Substitutions in a minibinder designed against ThiS

The target is the thiamine biosynthesis protein ThiS from Pseudonocardiaceae: MTGKTLRVNGNDRDFAVRSTLAEVLGELGAAQRGVAVALDGEVVGRSRWAEIVPADGSRLDVLTAVQGG

The starting design is a minibinder of 78 residues: SALARAERLFRLVVEAKARRKGLEVPPNLRTRARRRGGEVEVEPVYSESEETRDFWNSFYADEDDDYALPPNFRQVLQ

Predicted starting complex, target first:
């Protein structure tokens, strides 16, 4: 089994070792509009998600939009 | 704390997007985080200050697909 662990919003989650940030976010259900992401404390724009492969043990902070009335 | 962490992340995103738009972030800019169920919600505070109101209005005037930041965010806590 080849995988990596990312700390997502303070909780460990397992992913394939080659998963890009875009793929990780898709697995988390957070790939839609209104999502902001910081990887190891650095904000990453959506245009870069497909080209970044987070390293094992990286911290990922995800904020998603609240659709309120 | 979880509230402080969420506000810090929201502010980092706001600062990053403001820089891309050429906006200066006012030093008195306020946000509010509150716990709602198992979640933390973070939102801008619209004050009576014209400076902060003008900032938020300019900040949300255009959609930036790279740094989408709607008026309310939440960070799901585990």

The site lies mainly on the target's strands, where Ala36, Ala38, Val43, Leu63, Ala65 and Val66 offer a nonpolar surface. The target's Asn9, Arg33, Arg46, Arg59 and Asp61 add polar and charged groups. The starting binder meets this site with its first helix (Leu9, Phe10, Val13, Ala16), a loop (Asp65, Asp66, Tyr67, Pro70, Asn72) and its third strand (Phe73, Arg74, Gln75), whose backbone hydrogen bonds to that of target Thr64.

All the structures and binding effects described here are predicted by computation, and none has been measured. Substitutions are always in the binder, and each mutant is made from and compared with the reference, the best design up to that point.

Mutant 1. Gln75→Leu, in the third strand, is predicted to strengthen binding. The glutamine hydrogen bonds to target Asn9 and rests against target Leu63, whereas the leucine gives up Asn9 and lies against the target's Leu63 and Ala65. A nonpolar side chain probably suits this patch better than an amide does. The whole pose also shifts: the backbone bond from binder Asn72 moves from target Val66 to Gly68, and binder Arg74 now pairs with Val66, so the gain may reflect the new alignment too. This mutant becomes the reference.

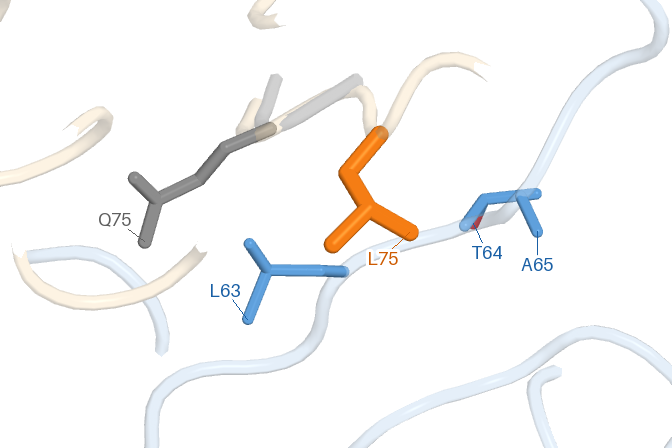
Gln75→Leu near target Leu63, Thr64 and Ala65, with the old binder overlaid on the new pose, the old side chain in gray, the new one in orange and target residues in blue. The close-ups each come from a single predicted structure, whose polar contacts are dashed; the text follows the consensus of the predictions, so the two can differ.

Mutant 2. Arg20→Ser, in the first helix, leaves predicted binding essentially unchanged. Neither the long, positive arginine nor the small, neutral serine keeps up any contact with the target, which fits the lack of an effect. The reference retains Arg20.

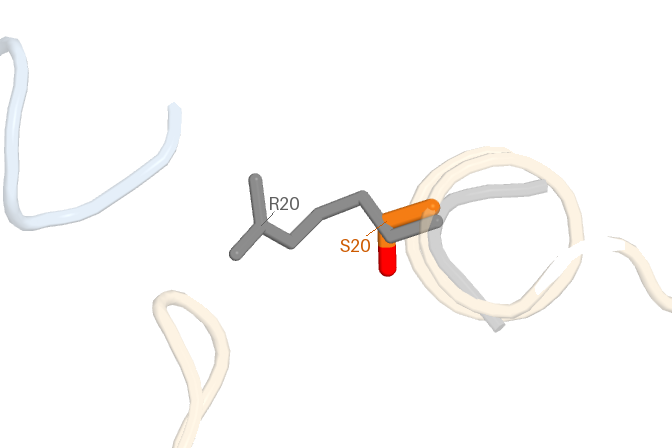
Arg20→Ser, with no target residue near enough to be drawn.

Mutant 3. Arg5→Glu/Glu63→Lys/Asp66→Asn/Leu77→Val is predicted to weaken binding greatly. The mutant cannot be placed reliably on the target, so only the old contacts offer clues. In the reference, binder Arg5 in the first helix forms a salt bridge with target Asp61, and binder Glu63 in the loop forms another with target Arg33. Binder Asp66 hydrogen bonds to the target's Arg46 backbone and Ser47, while binder Leu77 in the third strand touches target Asn9. Reversing both salt-bridging charges plausibly turns attraction into repulsion, but the four effects cannot be separated. None of the substitutions is kept.

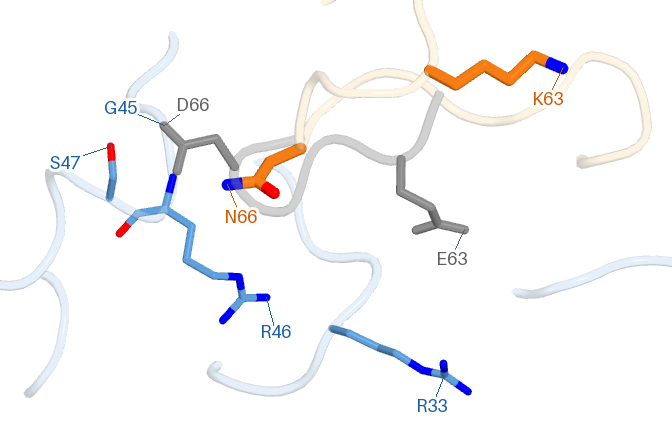
Asp66→Asn and Glu63→Lys, shown with target Arg33, Gly45, Arg46 and Ser47.

Mutant 4. With Arg5→Phe/Leu12→Val/Val13→Trp/Asp65→Phe, predicted binding is much weaker, and again no dependable pose emerges. Phenylalanine cannot reproduce the salt bridge from binder Arg5 to target Asp61, and tryptophan may be too large for the place where binder Val13 meets target Ala36. The other two positions have less to lose, since binder Leu12 only grazes target Gly41 and Val43, and binder Asp65 only grazes target Arg33 and Arg46. Any of the four could contribute, and the reference stands.

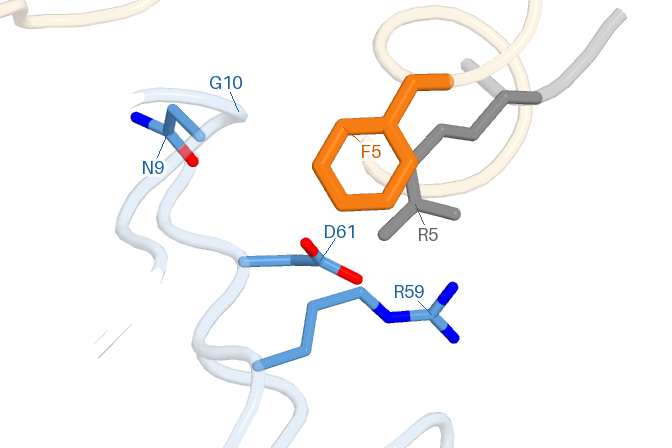
Arg5→Phe, shown with target Asn9, Gly10, Arg59 and Asp61.

Mutant 5. The loop substitution Glu63→Leu is predicted to weaken binding. It removes the salt bridge to target Arg33, and the leucine finds no lasting contact in exchange. Because this is the only substitution, it suggests that the charge pair is useful, which also fits the result of mutant 3. The binder keeps Glu63.

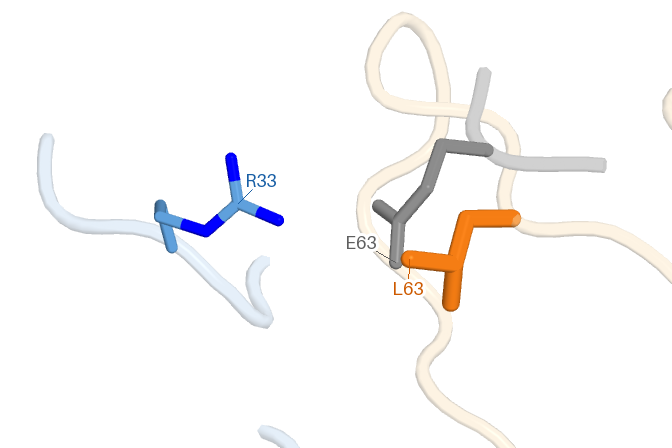
Glu63→Leu in the binder, shown with target Arg33.

Mutant 6. Asp65→Trp/Asn72→Gln/Leu77→Ala/Gln78→Thr is expected to weaken binding. The tryptophan gains packing against target Arg33, but the other three positions fall out of contact. Binder residue 72 loses its backbone hydrogen bond to target Gly68, and residues 77 and 78 no longer reach target Asn9, which Gln78 only brushes in the reference. Glutamine has the same backbone groups as asparagine, so the lost bond hints at a change in local shape. The losses together appear to outweigh anything the tryptophan adds, and the mutant is dropped.

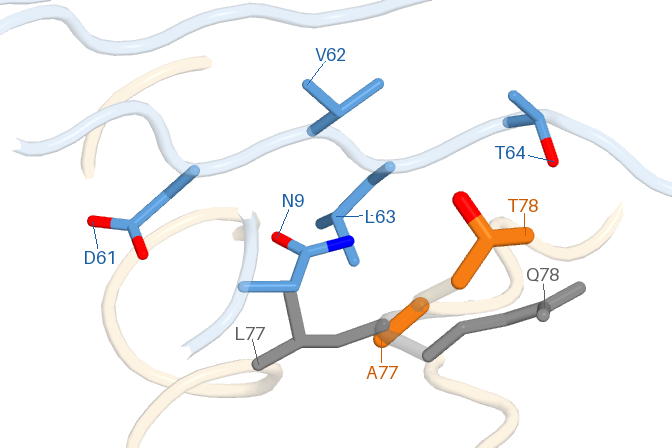
Gln78→Thr and Leu77→Ala, shown with target Asn9 and the stretch from Asp61 to Thr64.

Mutant 7. Ala68→Ile, in the loop, is predicted to weaken binding. The alanine lightly touches target Arg33 and Gly34, and the larger isoleucine manages only a glancing contact with Gly34. Nearby, binder Asp66 loses its packing against target Ser47, and binder Pro70 comes away from target Ala65. The branched side chain may disturb the loop without adding useful contact of its own. Ala68 stays.

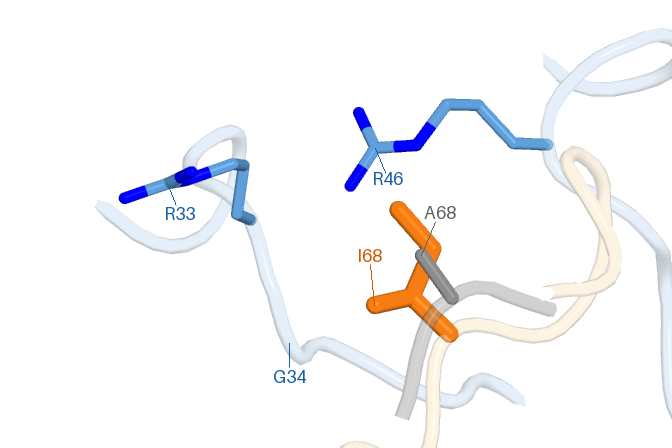
Ala68→Ile, shown with target Arg33, Gly34 and Arg46.

Mutant 8. Arg20→Ser/Asn28→Ser/Thr31→Ser/Glu39→Tyr is predicted to strengthen binding greatly. These positions lie in the first helix, the following loop, the first strand and the second strand, respectively, and none holds a contact with the target before or after. Elsewhere, binder Arg74 gains packing against target Gly68, while binder Pro70 loses it with target Ala65. Those small changes do not explain so large a gain. An effect on the binder's own fold is possible, though Arg20→Ser alone is neutral in mutant 2 and the others are not tested singly. All four pass into the new reference.

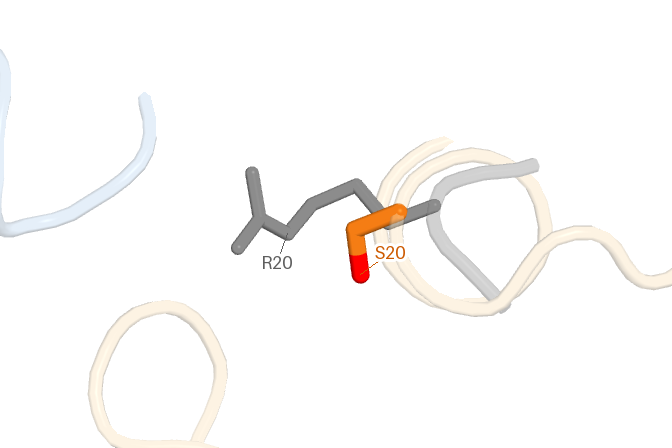
Arg20→Ser, one of this mutant's substitutions, with no target residue close enough to appear.

Mutant 9. Pro70→Tyr, in the loop, is predicted to strengthen binding. The proline rests against target Gln67, whereas the tyrosine hydrogen bonds to target Arg33. The neighboring contacts rearrange as well. Binder Asp65 gains a backbone hydrogen bond with Arg33, and binder Asp66 trades its bonds to the backbone of target Arg46 and Ser47 for one to target Gly34, while gaining packing against Arg46. Both the tyrosine's polar reach and the release of proline's backbone constraint may favor this arrangement. The mutant becomes the reference.

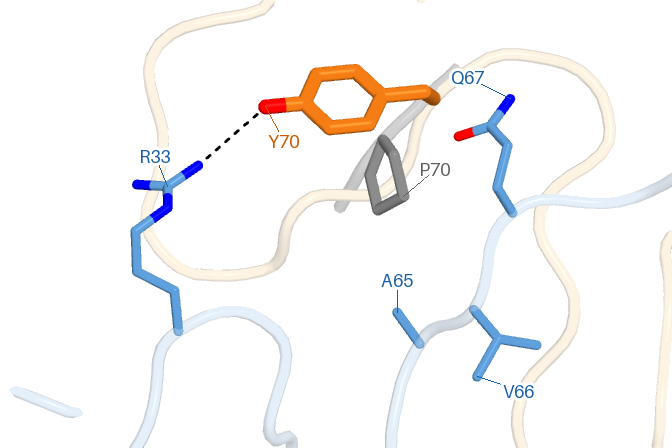
Pro70→Tyr, shown with target Arg33, Ala65, Val66 and Gln67.

Mutant 10. Glu24→Pro, in the loop after the first helix, sharply weakens predicted binding. Neither residue has a stable contact with the target, yet the interface changes. Binder Asp65 and Asp66 lose their backbone bonds to target Arg33 and Gly34, and Asp66 returns to its earlier contacts with target Gly45, Arg46 and Ser47. Proline restricts the backbone and might alter the fold from a distance, although the contacts do not show how. Glu24 is retained.

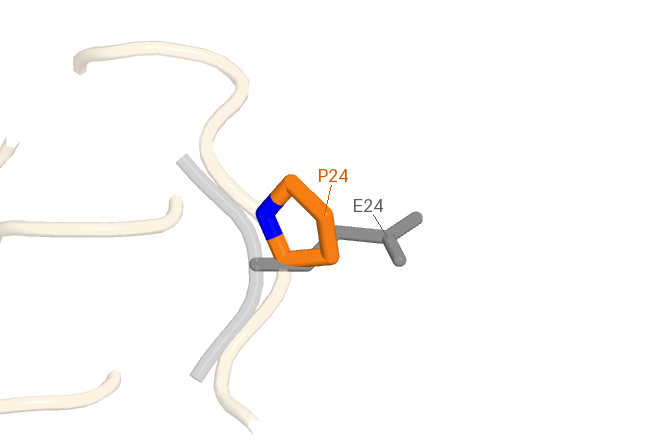
Glu24→Pro, with no target residue within drawing range.

Mutant 11. For Tyr70→Glu, the prediction is much weaker binding. An acid might seem a natural partner for target Arg33, but the glutamate only skims that residue and target Gln67. The tyrosine's hydrogen bond disappears, along with the backbone bonds from binder Asp65 and Asp66 to target Arg33 and Gly34. Since both proline and glutamate fare worse than tyrosine, simply removing proline is probably not enough, and the size and reach of the phenol side chain seem to matter. The reference keeps Tyr70.

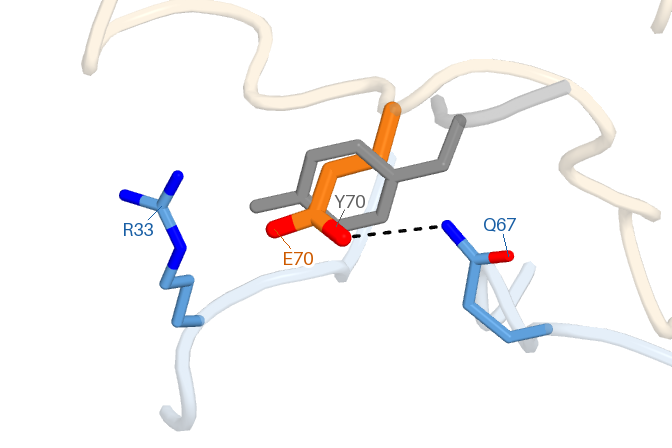
Tyr70→Glu, shown with target Arg33 and Gln67.

Mutant 12. Leu12→Trp, in the first helix, is predicted to weaken binding substantially. Where the leucine just reaches target Gly41 and Val43, the tryptophan presses against Gly41, and elsewhere binder Asp66 loses a salt bridge with target Arg46. The bulky ring may change how the helix sits and so displace the loop. More contact at one position need not improve the interface as a whole, and Leu12 stays.

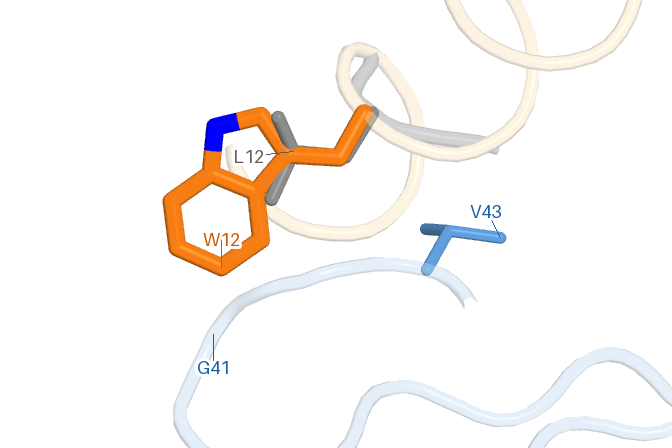
Leu12→Trp, shown with target Gly41 and Val43.

Mutant 13. Arg5→Ala/Tyr67→Ala/Ala68→Asp/Leu77→Ala brings a large drop in predicted binding, and its position on the target is too uncertain to interpret. The new alanines remove side chains that engage the target in the reference: binder Arg5 with target Asp61 and Arg59, Tyr67 with target Ala36, and Leu77 with target Asn9. Any attraction between binder Asp68 and target Arg33 does not rescue the combination. The accumulated loss of contacts is a likely cause, though no single substitution can be blamed. The reference is unchanged.

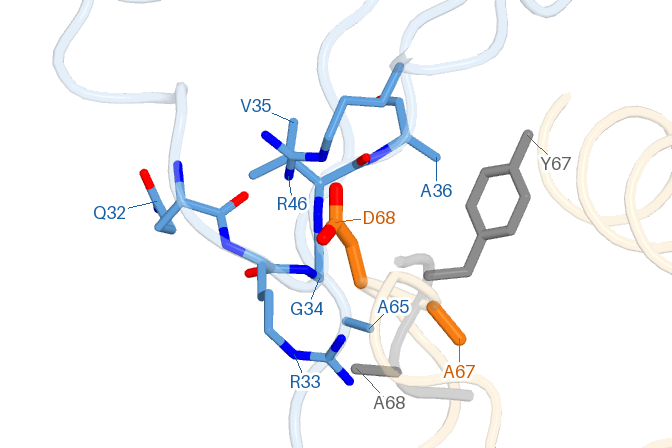
Ala68→Asp and Tyr67→Ala, with the mutant overlaid on the earlier design's pose, near target Gln32 to Ala36, Arg46 and Ala65.

Mutant 14. Glu24→Pro/Thr52→Asn/Ser58→Ala/Tyr67→Phe is predicted to weaken binding greatly. Binder position 24 and the second-helix positions 52 and 58 make no persistent target contact in either design. Binder Tyr67 lies against target Ala36, whereas the phenylalanine lies against target Val43 and Gly45, and binder Asp65 loses its backbone bond with target Arg33. Glu24→Pro alone causes a large loss in mutant 10, so this result says little about the value of the Tyr67 hydroxyl. Nothing is carried forward.

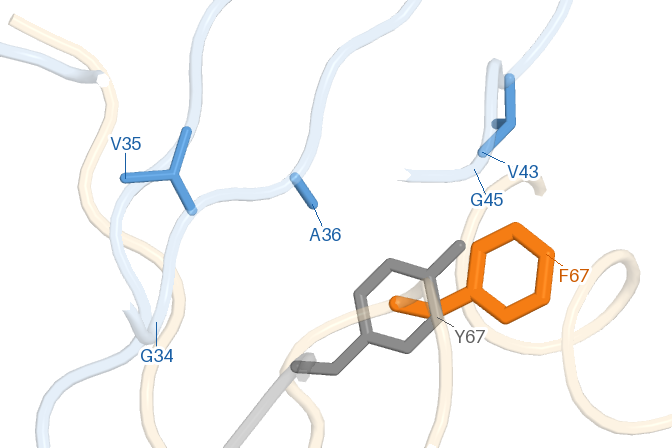
Tyr67→Phe, shown with target Gly34, Val35, Ala36, Val43 and Gly45.

Mutant 15. With Arg5→Asp, modelled binding is far weaker. The arginine forms a salt bridge with target Asp61 and lies against target Arg59 despite their like charges. The short aspartate holds on to neither, and the binder loop loses its backbone bonds to target Arg33 and Gly34 and its salt bridge to target Arg46. Pairing with Asp61 apparently matters more than avoiding Arg59. This also fits the losses with glutamate, phenylalanine and alanine at position 5, although each of those comes with other substitutions. Arg5 remains.

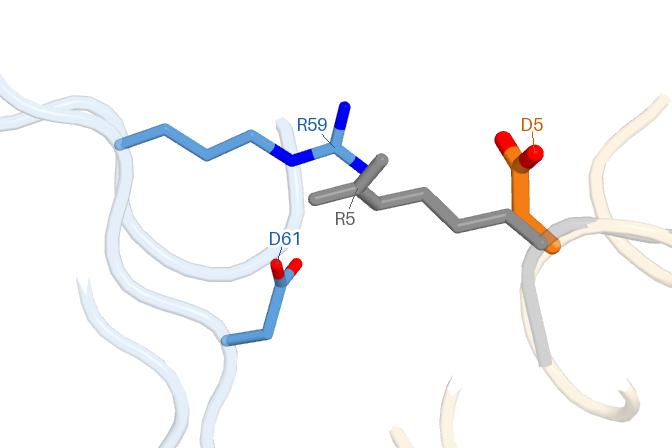
Arg5→Asp, shown with target Arg59 and Asp61.

Mutant 16. Glu7→Ala/Ser31→Thr/Tyr67→Phe/Tyr70→Pro is predicted to weaken binding by a wide margin. Binder positions 7 and 31 have no regular target partner before or after, and residue 67 again moves from target Ala36 to Val43 and Gly45. The restored proline lies along target Ala65, Val66 and Gln67 but cannot supply the hydrogen bond to target Arg33, and the loop's backbone bonds to Arg33 and Gly34 also go. Losing Tyr70 probably contributes, given mutants 9 and 11, though the other substitutions may add to the loss. The mutant is not kept.

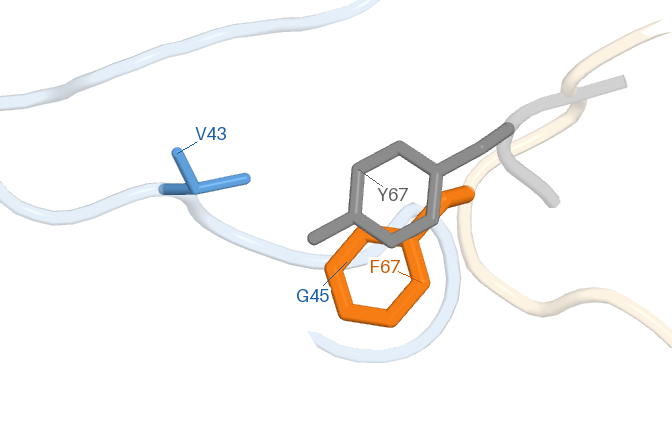
Tyr67→Phe near target Val43 and Gly45, with the old binder overlaid on the new pose.

The best design overall is mutant 9, which carries Arg20→Ser/Asn28→Ser/Thr31→Ser/Glu39→Tyr/Pro70→Tyr/Gln75→Leu. Its interface is modelled with confidence, and it is predicted to bind much more strongly than the starting design.

Its sequence is: SALARAERLFRLVVEAKARSKGLEVPPSLRSRARRRGGYVEVEPVYSESEETRDFWNSFYADEDDDYALYPNFRLVLQ

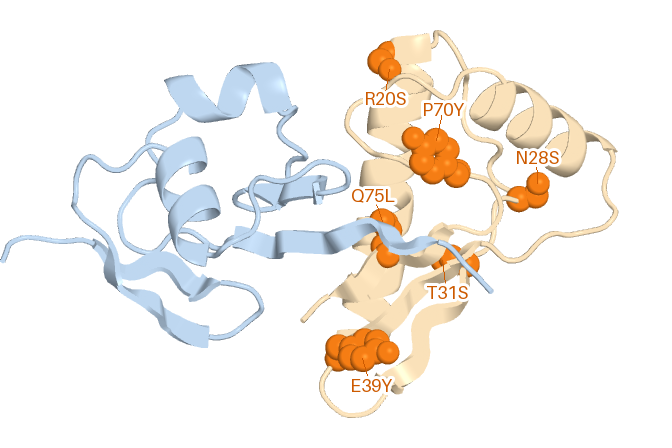
The whole final complex, with the target in pale blue, the binder in pale orange and the side chains that differ from the start as orange spheres.

Against this target, the predictions favor nonpolar side chains over the exposed strands. Binder Leu9 and Leu75 cover target Leu63, with Leu75 also reaching Ala65. Binder Val13 and Tyr67 meet target Ala36, and binder Ala16 meets target Val43. Of these positions only 75 is tested alone, and there leucine is preferred to glutamine. Alongside, the backbones of binder Asn72, Arg74 and Val76 pair with target Gly68, Val66 and Thr64, and binder Leu77 rests against target Asn9.

Around that core, the predictions favor specific polar partners: arginine at binder position 5 for target Asp61, tyrosine at 70 for target Arg33, and glutamate at 63, which pairs with Arg33 in the reference where it is tested. The best design also has a loop shape that lets binder Asp66 reach both the target's Gly34 backbone and its Arg46. Binder Ser20, Ser28, Ser31 and Tyr39 are favored as a group, for reasons the contacts leave open. The predictions disfavor acids at binder positions 5 and 70, extra bulk at 12 and 68, and proline at 24, even though that last position makes no lasting contact with the target.